# A minibinder against a bacterial CBS domain-containing protein

The target is a bacterial CBS domain-containing protein, with this sequence: MAIARDLLKSKRQDFIVSVPPYATVLEAIKVMADNNVGALLVMQDGKIAGIISERDIVRKVDLLGKISATALVREIMTEKVLYVNASQPIQECMALMTEKRIRHLPVLDGEQLLGVISIGDVLRDAIDEREFIISQLEHYIRAGG

The starting minibinder: MSNAYFSPEDLRREREFAIREIREVRRIRRNSENGEIRALLLYLLFRYMEQLERVEIVLRQRQ

Predicted structure:
Amino acid sequence: MAIARDLLKSKRQDFIVSVPPYATVLEAIKVMADNNVGALLVMQDGKIAGIISERDIVRKVDLLGKISATALVREIMTEKVLYVNASQPIQECMALMTEKRIRHLPVLDGEQLLGVISIGDVLRDAIDEREFIISQLEHYIRAGG
Amino acid sequence: MSNAYFSPEDLRREREFAIREIREVRRIRRNSENGEIRALLLYLLFRYMEQLERVEIVLRQRQ
Repeated sequence: MAIARDLLKSKRQDFIVSVPPYATVLEAIKVMADNNVGALLVMQDGKIAGIISERDIVRKVDLLGKISATALVREIMTEKVLYVNASQPIQECMALMTEKRIRHLPVLDGEQLLGVISIGDVLRDAIDEREFIISQLEHYIRAGG
Repeated sequence: MSNAYFSPEDLRREREFAIREIREVRRIRRNSENGEIRALLLYLLFRYMEQLERVEIVLRQRQ
């Protein structure tokens, strides 16, 4: 059965993408966009301080009503971070994310951080990228462009 | 890896999530006057629209 390590390998990401807690939300989104990820680990002094996701940004922008472009990651990040072992079956990772209502899981091998997996990664892995592109084109053609 | 990790209920939940996030992002963006925040929200809108399309593809493939 496929395990968390297998999903990480399919992402073609060879390094950990993170930001410090004092980065701005705008900086974090740019990092997410540049790396095609929906969440970042928040790291301080070699430790995981939290995780910031697209969902965190949407909810906090709505709740605060006044979040400026200078809002800091530490102000909206999720501080309680659950993780899985690299050998954890993907089905168990999905079950954990569903049960805890979270969408991203750091993956560790012993004490070594390998990366982050998400529900979006599982979904993307289930779809041929050529099929996704064809679907997008069909929508444009049928809608008149 | 395959779409076997998604039950029909999982796919329905993911579709509802994407639709809700799209609606919320549009609402927040419509009410924002800050250009940088509006651009950020537009990017997130496209991200959620892509997620919705991926869910729809998986649902279609199972039919």

Every structure and binding outcome described here comes from prediction, and none has been measured.

## Around target E54

For the D10E, E36R and R47Q mutant, the predicted verdict is strongly detrimental. It gives no reliable model of the complex, so we have only the old contacts to go on. Binder D10 and E36 merely graze the target, whereas R47, in helix 2, forms a salt bridge with target E54 and hydrogen bonds to target N36 and the V37 backbone. Neutral glutamine cannot supply that salt bridge, making R47Q the likeliest cause. The starting design remains the reference.

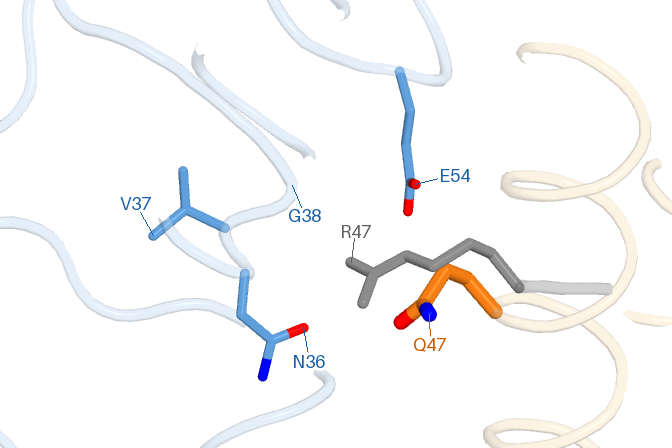
R47Q beside target N36, V37, G38 and E54, with the old side chain gray, the new one orange and target residues blue. In every panel, a dashed line is a polar contact in that particular model; the text goes by what most predictions agree on, which may be fewer bonds.

The computed outcome of V25I with R47K for engagement of the target is a loss. Binder K47 keeps the salt bridge to target E54 but gives up the hydrogen bonds to N36 and V37, while I25, in helix 1, meets target V58 more loosely than valine does. Charge alone may not be enough at 47, where arginine's broad guanidinium can serve several partners at once. Neither mutation is kept.

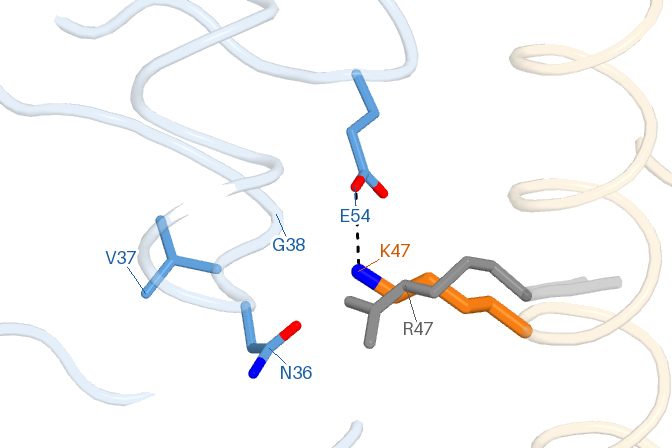
R47K with target N36, V37, G38 and E54.

## The helices facing target R103, I29 and L123

In the models, F17Y, I37F and Q51H together appear to boost binding. Binder Y17 still lies against target R103, and its hydroxyl adds a hydrogen bond to it. In helix 2, F37 reaches target I29 and S68, where isoleucine made only glancing contact nearby, and the H51 ring settles against target L123. Each mutation adds something plausible, so the credit is shared. This mutant becomes the reference.

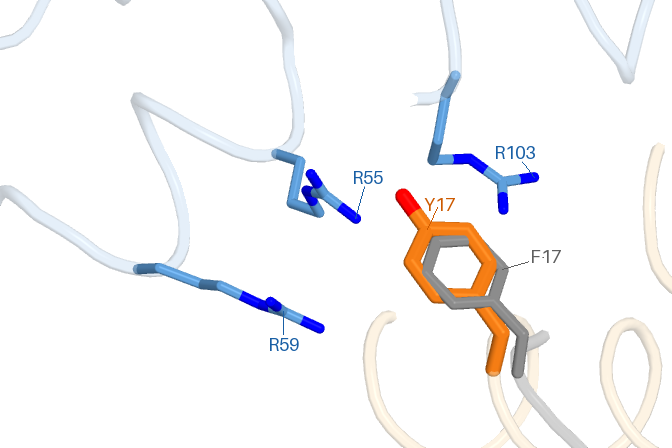
F17Y with target R55, R59 and R103.

The L40A and V55A mutant is predicted to be beneficial. Binder L40 rests on target L26, I29 and K30; alanine keeps only I29, and nearby binder L44 now meets I29 too. Position 55 just brushes target L123 before and after. Smaller side chains may let helix 2 seat more comfortably, though the contacts do not really explain the gain. Both alanines join the reference.

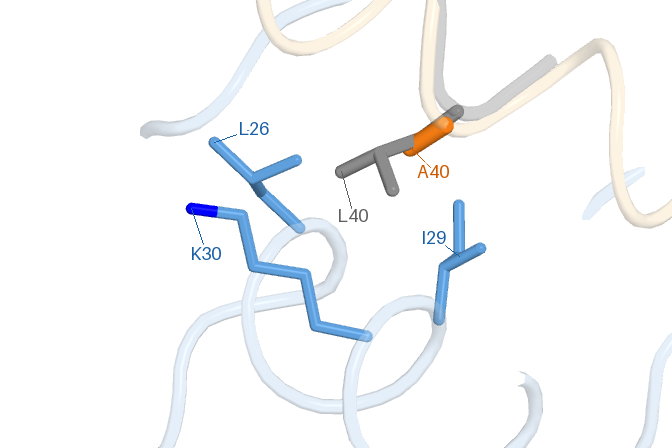
L40A with target L26, I29 and K30.

The predicted outcome of E21D with H51Q is a large loss. Returning binder 51 to glutamine trades packing on target L123 for a hydrogen bond to target E54, and binder Y17 stops packing on target R103. D21 sits at the fringe of target V58 and R59, scarcely more engaged than glutamate. The ring at 51 may matter, but aspartate is also a poor helix former and could weaken helix 1. The reference stands.

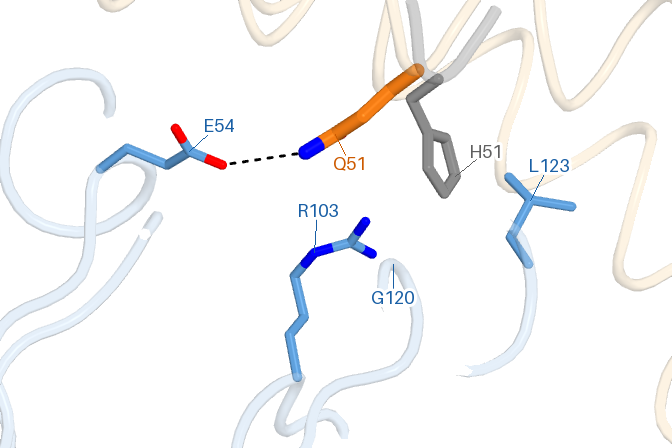
H51Q with target E54, R103, G120 and L123.

## The N-terminal loop and the face of helix 2

By prediction, F6W with Y43E severely compromises binding, and no convincing complex emerges. In the reference, binder F6 reaches from the N-terminal loop into a hydrophobic patch of target M94, I119, V122 and L123. Binder Y43 lies on target M32 and A33 and hydrogen bonds to the backbone of M32 and V37. Tryptophan may be too bulky for the patch, and glutamate replaces an aromatic surface with a charge. Either could be responsible, and both are dropped.

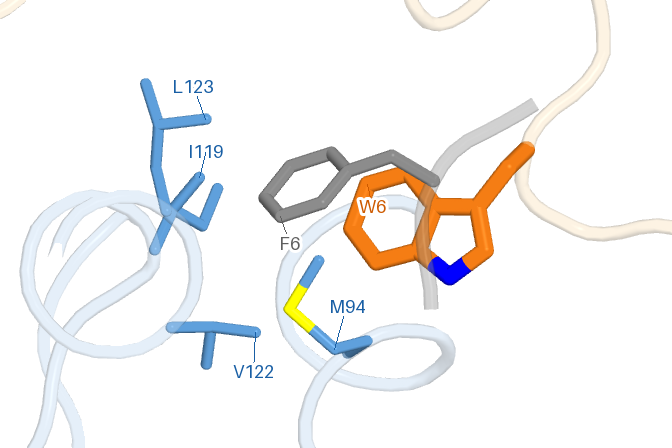
F6W laid onto the earlier design's pose, with target M94, I119, V122 and L123.

For E21D with A40R, the computed verdict is strongly detrimental, with no dependable placement of the binder. Binder A40 sits against target I29, where a long, charged arginine would probably crowd the interface and approach the like-charged target K30. But E21D is also in the earlier mutant with H51Q, which fares just as poorly, so we cannot blame arginine alone. The reference is unchanged.

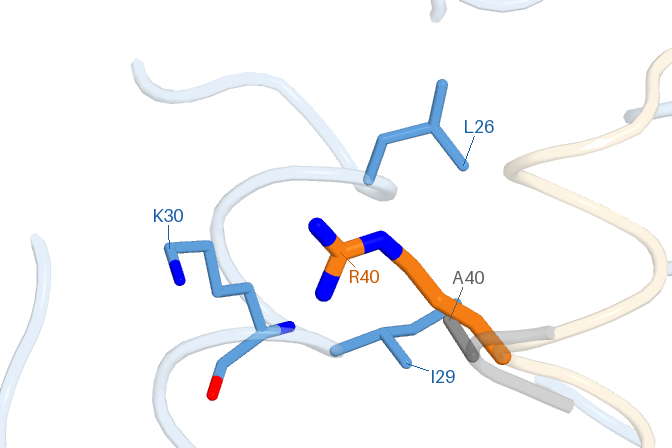
A40R with target L26, I29 and K30.

The modelled outcome of Y17M, Y48W and R54L is a loss of engagement. Binder M17 still contacts target R55 and R103 but cannot make tyrosine's hydrogen bond to R103. W48 stays on target E54 while shifting from V58 to R55. Binder L54 keeps target L123, R124 and I127 and removes a like-charge approach to R124, but loses F132. New salt bridges, from binder E21 to target R55 and binder E50 to target R124, evidently do not compensate, and the mutant is set aside.

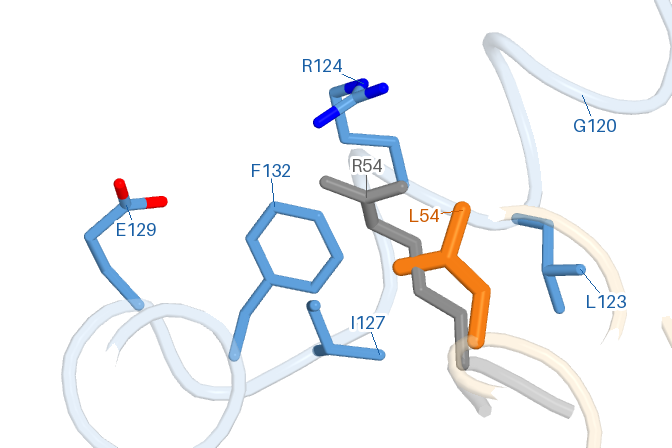
R54L with target G120, L123, R124, I127, E129 and F132.

In the predictions, F6Y with E36I appears to compromise binding badly, leaving the docking uncertain. Tyrosine would bring a hydroxyl into the nonpolar patch around binder F6, a costly place to bury one. Isoleucine at binder 36 removes the salt bridge that glutamate makes with target K30 in the present reference. Both larger rings at position 6 now accompany large losses, though neither is tested alone. We keep the reference.

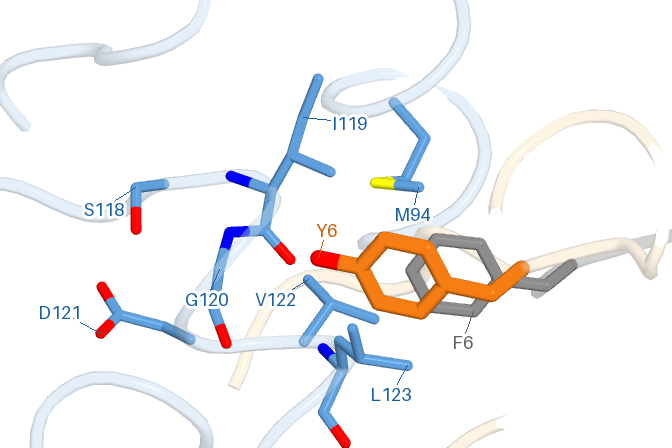
F6Y laid onto the earlier design's pose, with target M94, S118, I119, G120, D121, V122 and L123.

The F37E and L44F mutant is computed to be strongly detrimental, and its position on the target is unresolved. In the reference, binder F37 covers target L26, I29 and S68, and binder L44 fits against target I29 and I57. Glutamate would put a charge on this largely greasy surface, while a rigid phenyl ring may overfill the leucine's space. Neither is carried forward.

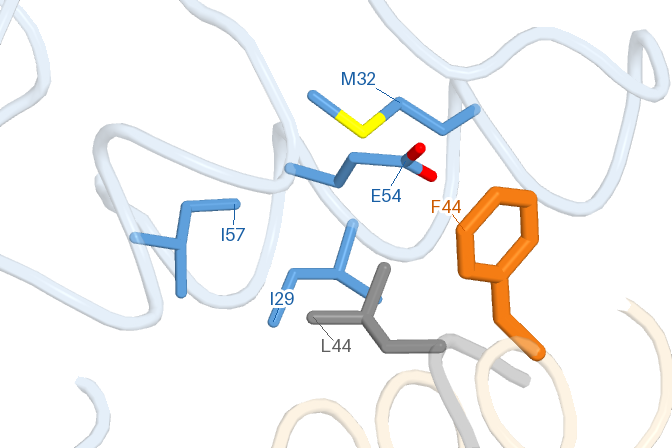
L44F laid onto the earlier design's pose, with target I29, M32, E54 and I57.

## Polar positions along the interface

The predicted outcome of R47I with R60W for target engagement is a loss. Binder I47 touches target E54 but gives up the salt bridge and arginine's packing on target V37 and G38. Near the binder's C-terminus, W60 makes firmer contact with target S135 than arginine does. Glutamine, lysine and isoleucine at 47 all turn up in poorer mutants, which points to arginine there, even though each has companion mutations. The reference stays.

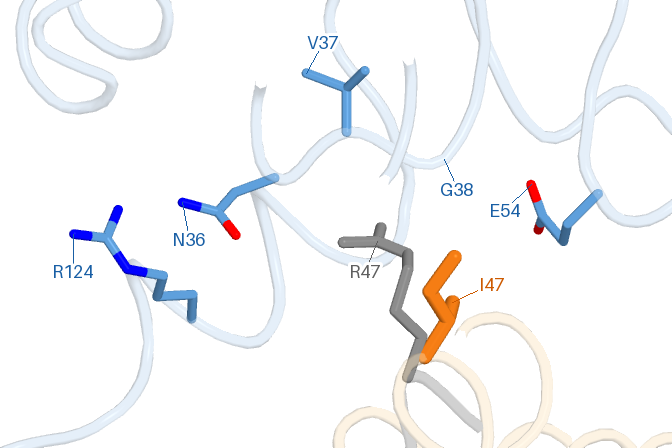
R47I with target N36, V37, G38, E54 and R124.

According to the models, S32K with E36D sharply compromises binding, and no trustworthy complex forms. Binder S32, in the loop between the helices, only skims target I67. Binder E36 lies on target L26 and pairs with K30; aspartate keeps the charge but may fall short of that lysine or unsettle the beginning of helix 2. Lysine at 32 could equally disturb the turn. The cause stays open, and both are dropped.

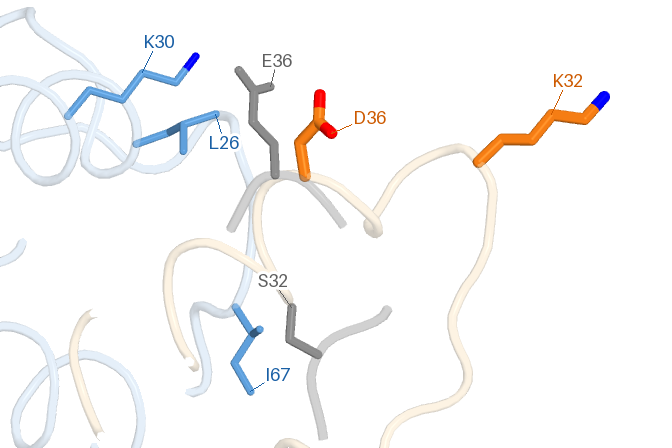
E36D and S32K with target L26, K30 and I67.

For N31A, E50R and R54M, the predicted verdict is strongly detrimental. The binder docks differently altogether. Its positions 50 and 54, which share target F132 in the reference, move along the target: R50 meets I134 and forms a salt bridge with E138, and M54 lies on L137, E138 and I141. Binder 31 is peripheral in both arrangements. The charge reversal at 50 may encourage the move, but these contacts belong to another binding mode and say little about the original site. The reference holds.

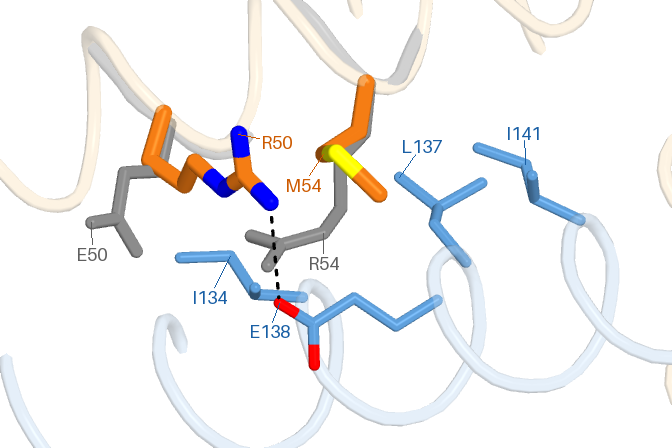
R54M and E50R with target I134, L137, E138 and I141, the old binder laid onto the new pose.

## The surfaces around target V58, R103 and F132

The computed outcome of E21M with Y48F is an improvement in engagement. Binder M21 packs on target V58, which glutamate hardly reaches. F48 keeps tyrosine's contacts with target E54 and V58 while shedding a hydroxyl that has no steady hydrogen bond to the target. Binder E14 also comes to rest on target I119. A more hydrophobic cover over target V58 is a reasonable explanation, with the shares of the two mutations unknown. This is the new reference.

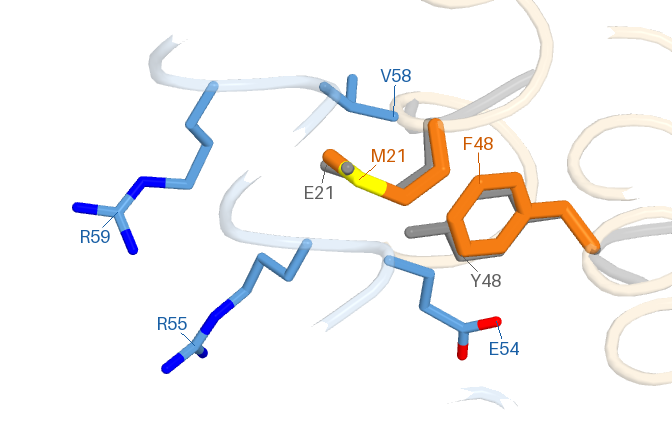
Y48F and E21M with target E54, R55, V58 and R59.

In the models, E36R with R54G appears to be neutral. Binder R36 keeps target L26 but loses the K30 salt bridge. Glycine at binder 54 gives up nearly all the packing on target L123, R124, I127 and F132, while also removing the positive charge beside R124. Lost packing and relieved repulsion may offset each other, or these contacts may be worth less than they look. The K30 pairing seems dispensable, so its loss is a weak explanation for the E36I and E36D mutants. The reference is retained.

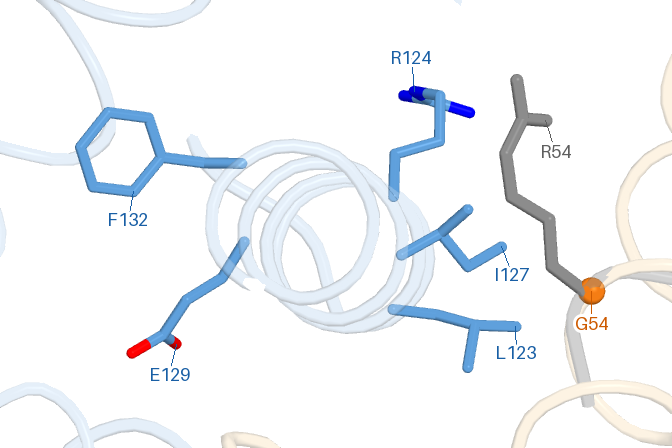
R54G with target L123, R124, I127, E129 and F132.

The E14N and L41I mutant is predicted to be strongly detrimental, with no credible docked structure. Binder E14, in helix 1, forms a salt bridge with target R103 and rests on target I119; asparagine is shorter and uncharged. Binder L41 has only fleeting contact with target I29. Losing the salt bridge is the more obvious explanation, although branched isoleucine could also upset the binder's own packing. Neither mutation is kept.

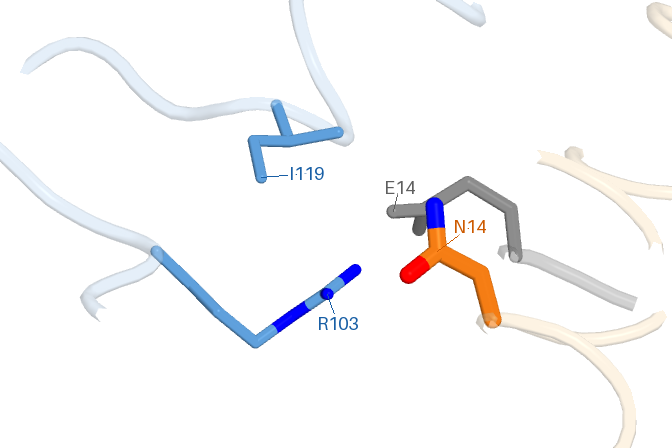
E14N laid onto the earlier design's pose, with target R103 and I119.

The predicted outcome of E50D with R54Y is essentially no change. Binder D50 loses target F132 and finds no steady partner. Y54 also leaves F132, but keeps target L123, R124 and I127 and replaces the like-charge approach to R124 with a hydrogen bond. With both glycine and tyrosine tolerated at 54, the losses in the R54L and R54M mutants may owe more to their companion mutations. The reference stays as it is.

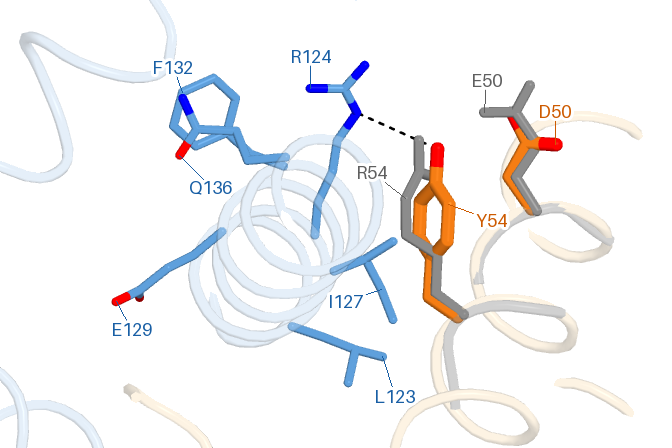
R54Y and E50D with target L123, R124, I127, E129, F132 and Q136.

## What this target wants

The best design carries F17Y, E21M, I37F, L40A, Y48F, Q51H and V55A. It is predicted to bind far better than the starting design, with a confidently modelled interface.

Its sequence: MSNAYFSPEDLRREREYAIRMIREVRRIRRNSENGEFRAALLYLLFRFMEHLERAEIVLRQRQ

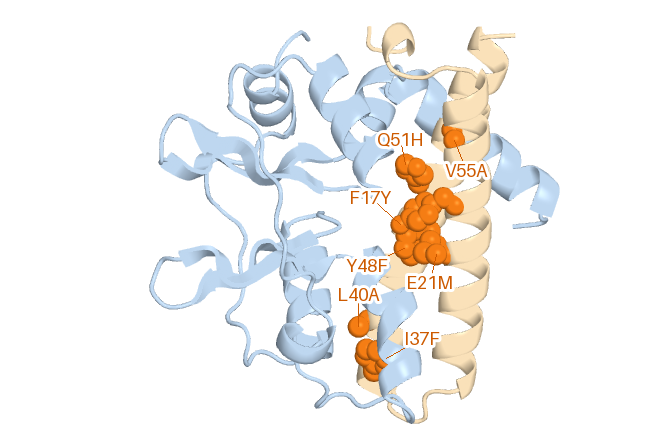
The whole final complex, with the target pale blue, the binder pale orange and side chains that differ from the start as orange spheres.

Since every mutant combines mutations, preferences at single positions remain inferences. The predictions favor hydrophobic side chains sized to their sites: binder F6 in the patch of target M94, I119, V122 and L123; F37, a small A40 and L44 around target I29; M21 and F48 over target V58; and a ring such as H51 on target L123.

They also favor well-placed polar groups: binder R47 paired with target E54, E14 and Y17 engaging target R103, and Y43 hydrogen bonded to the backbone of target M32 and V37. Binder 54 looks permissive despite its extensive contacts, and 36 can do without its salt bridge.

The changes to avoid, on these predictions, are larger rings at binder 6, 44 or 48, charges at 37, 40 or 43, aspartate at 21, charge reversal at 50, and removal of the salt bridge at 14 or the arginine at 47.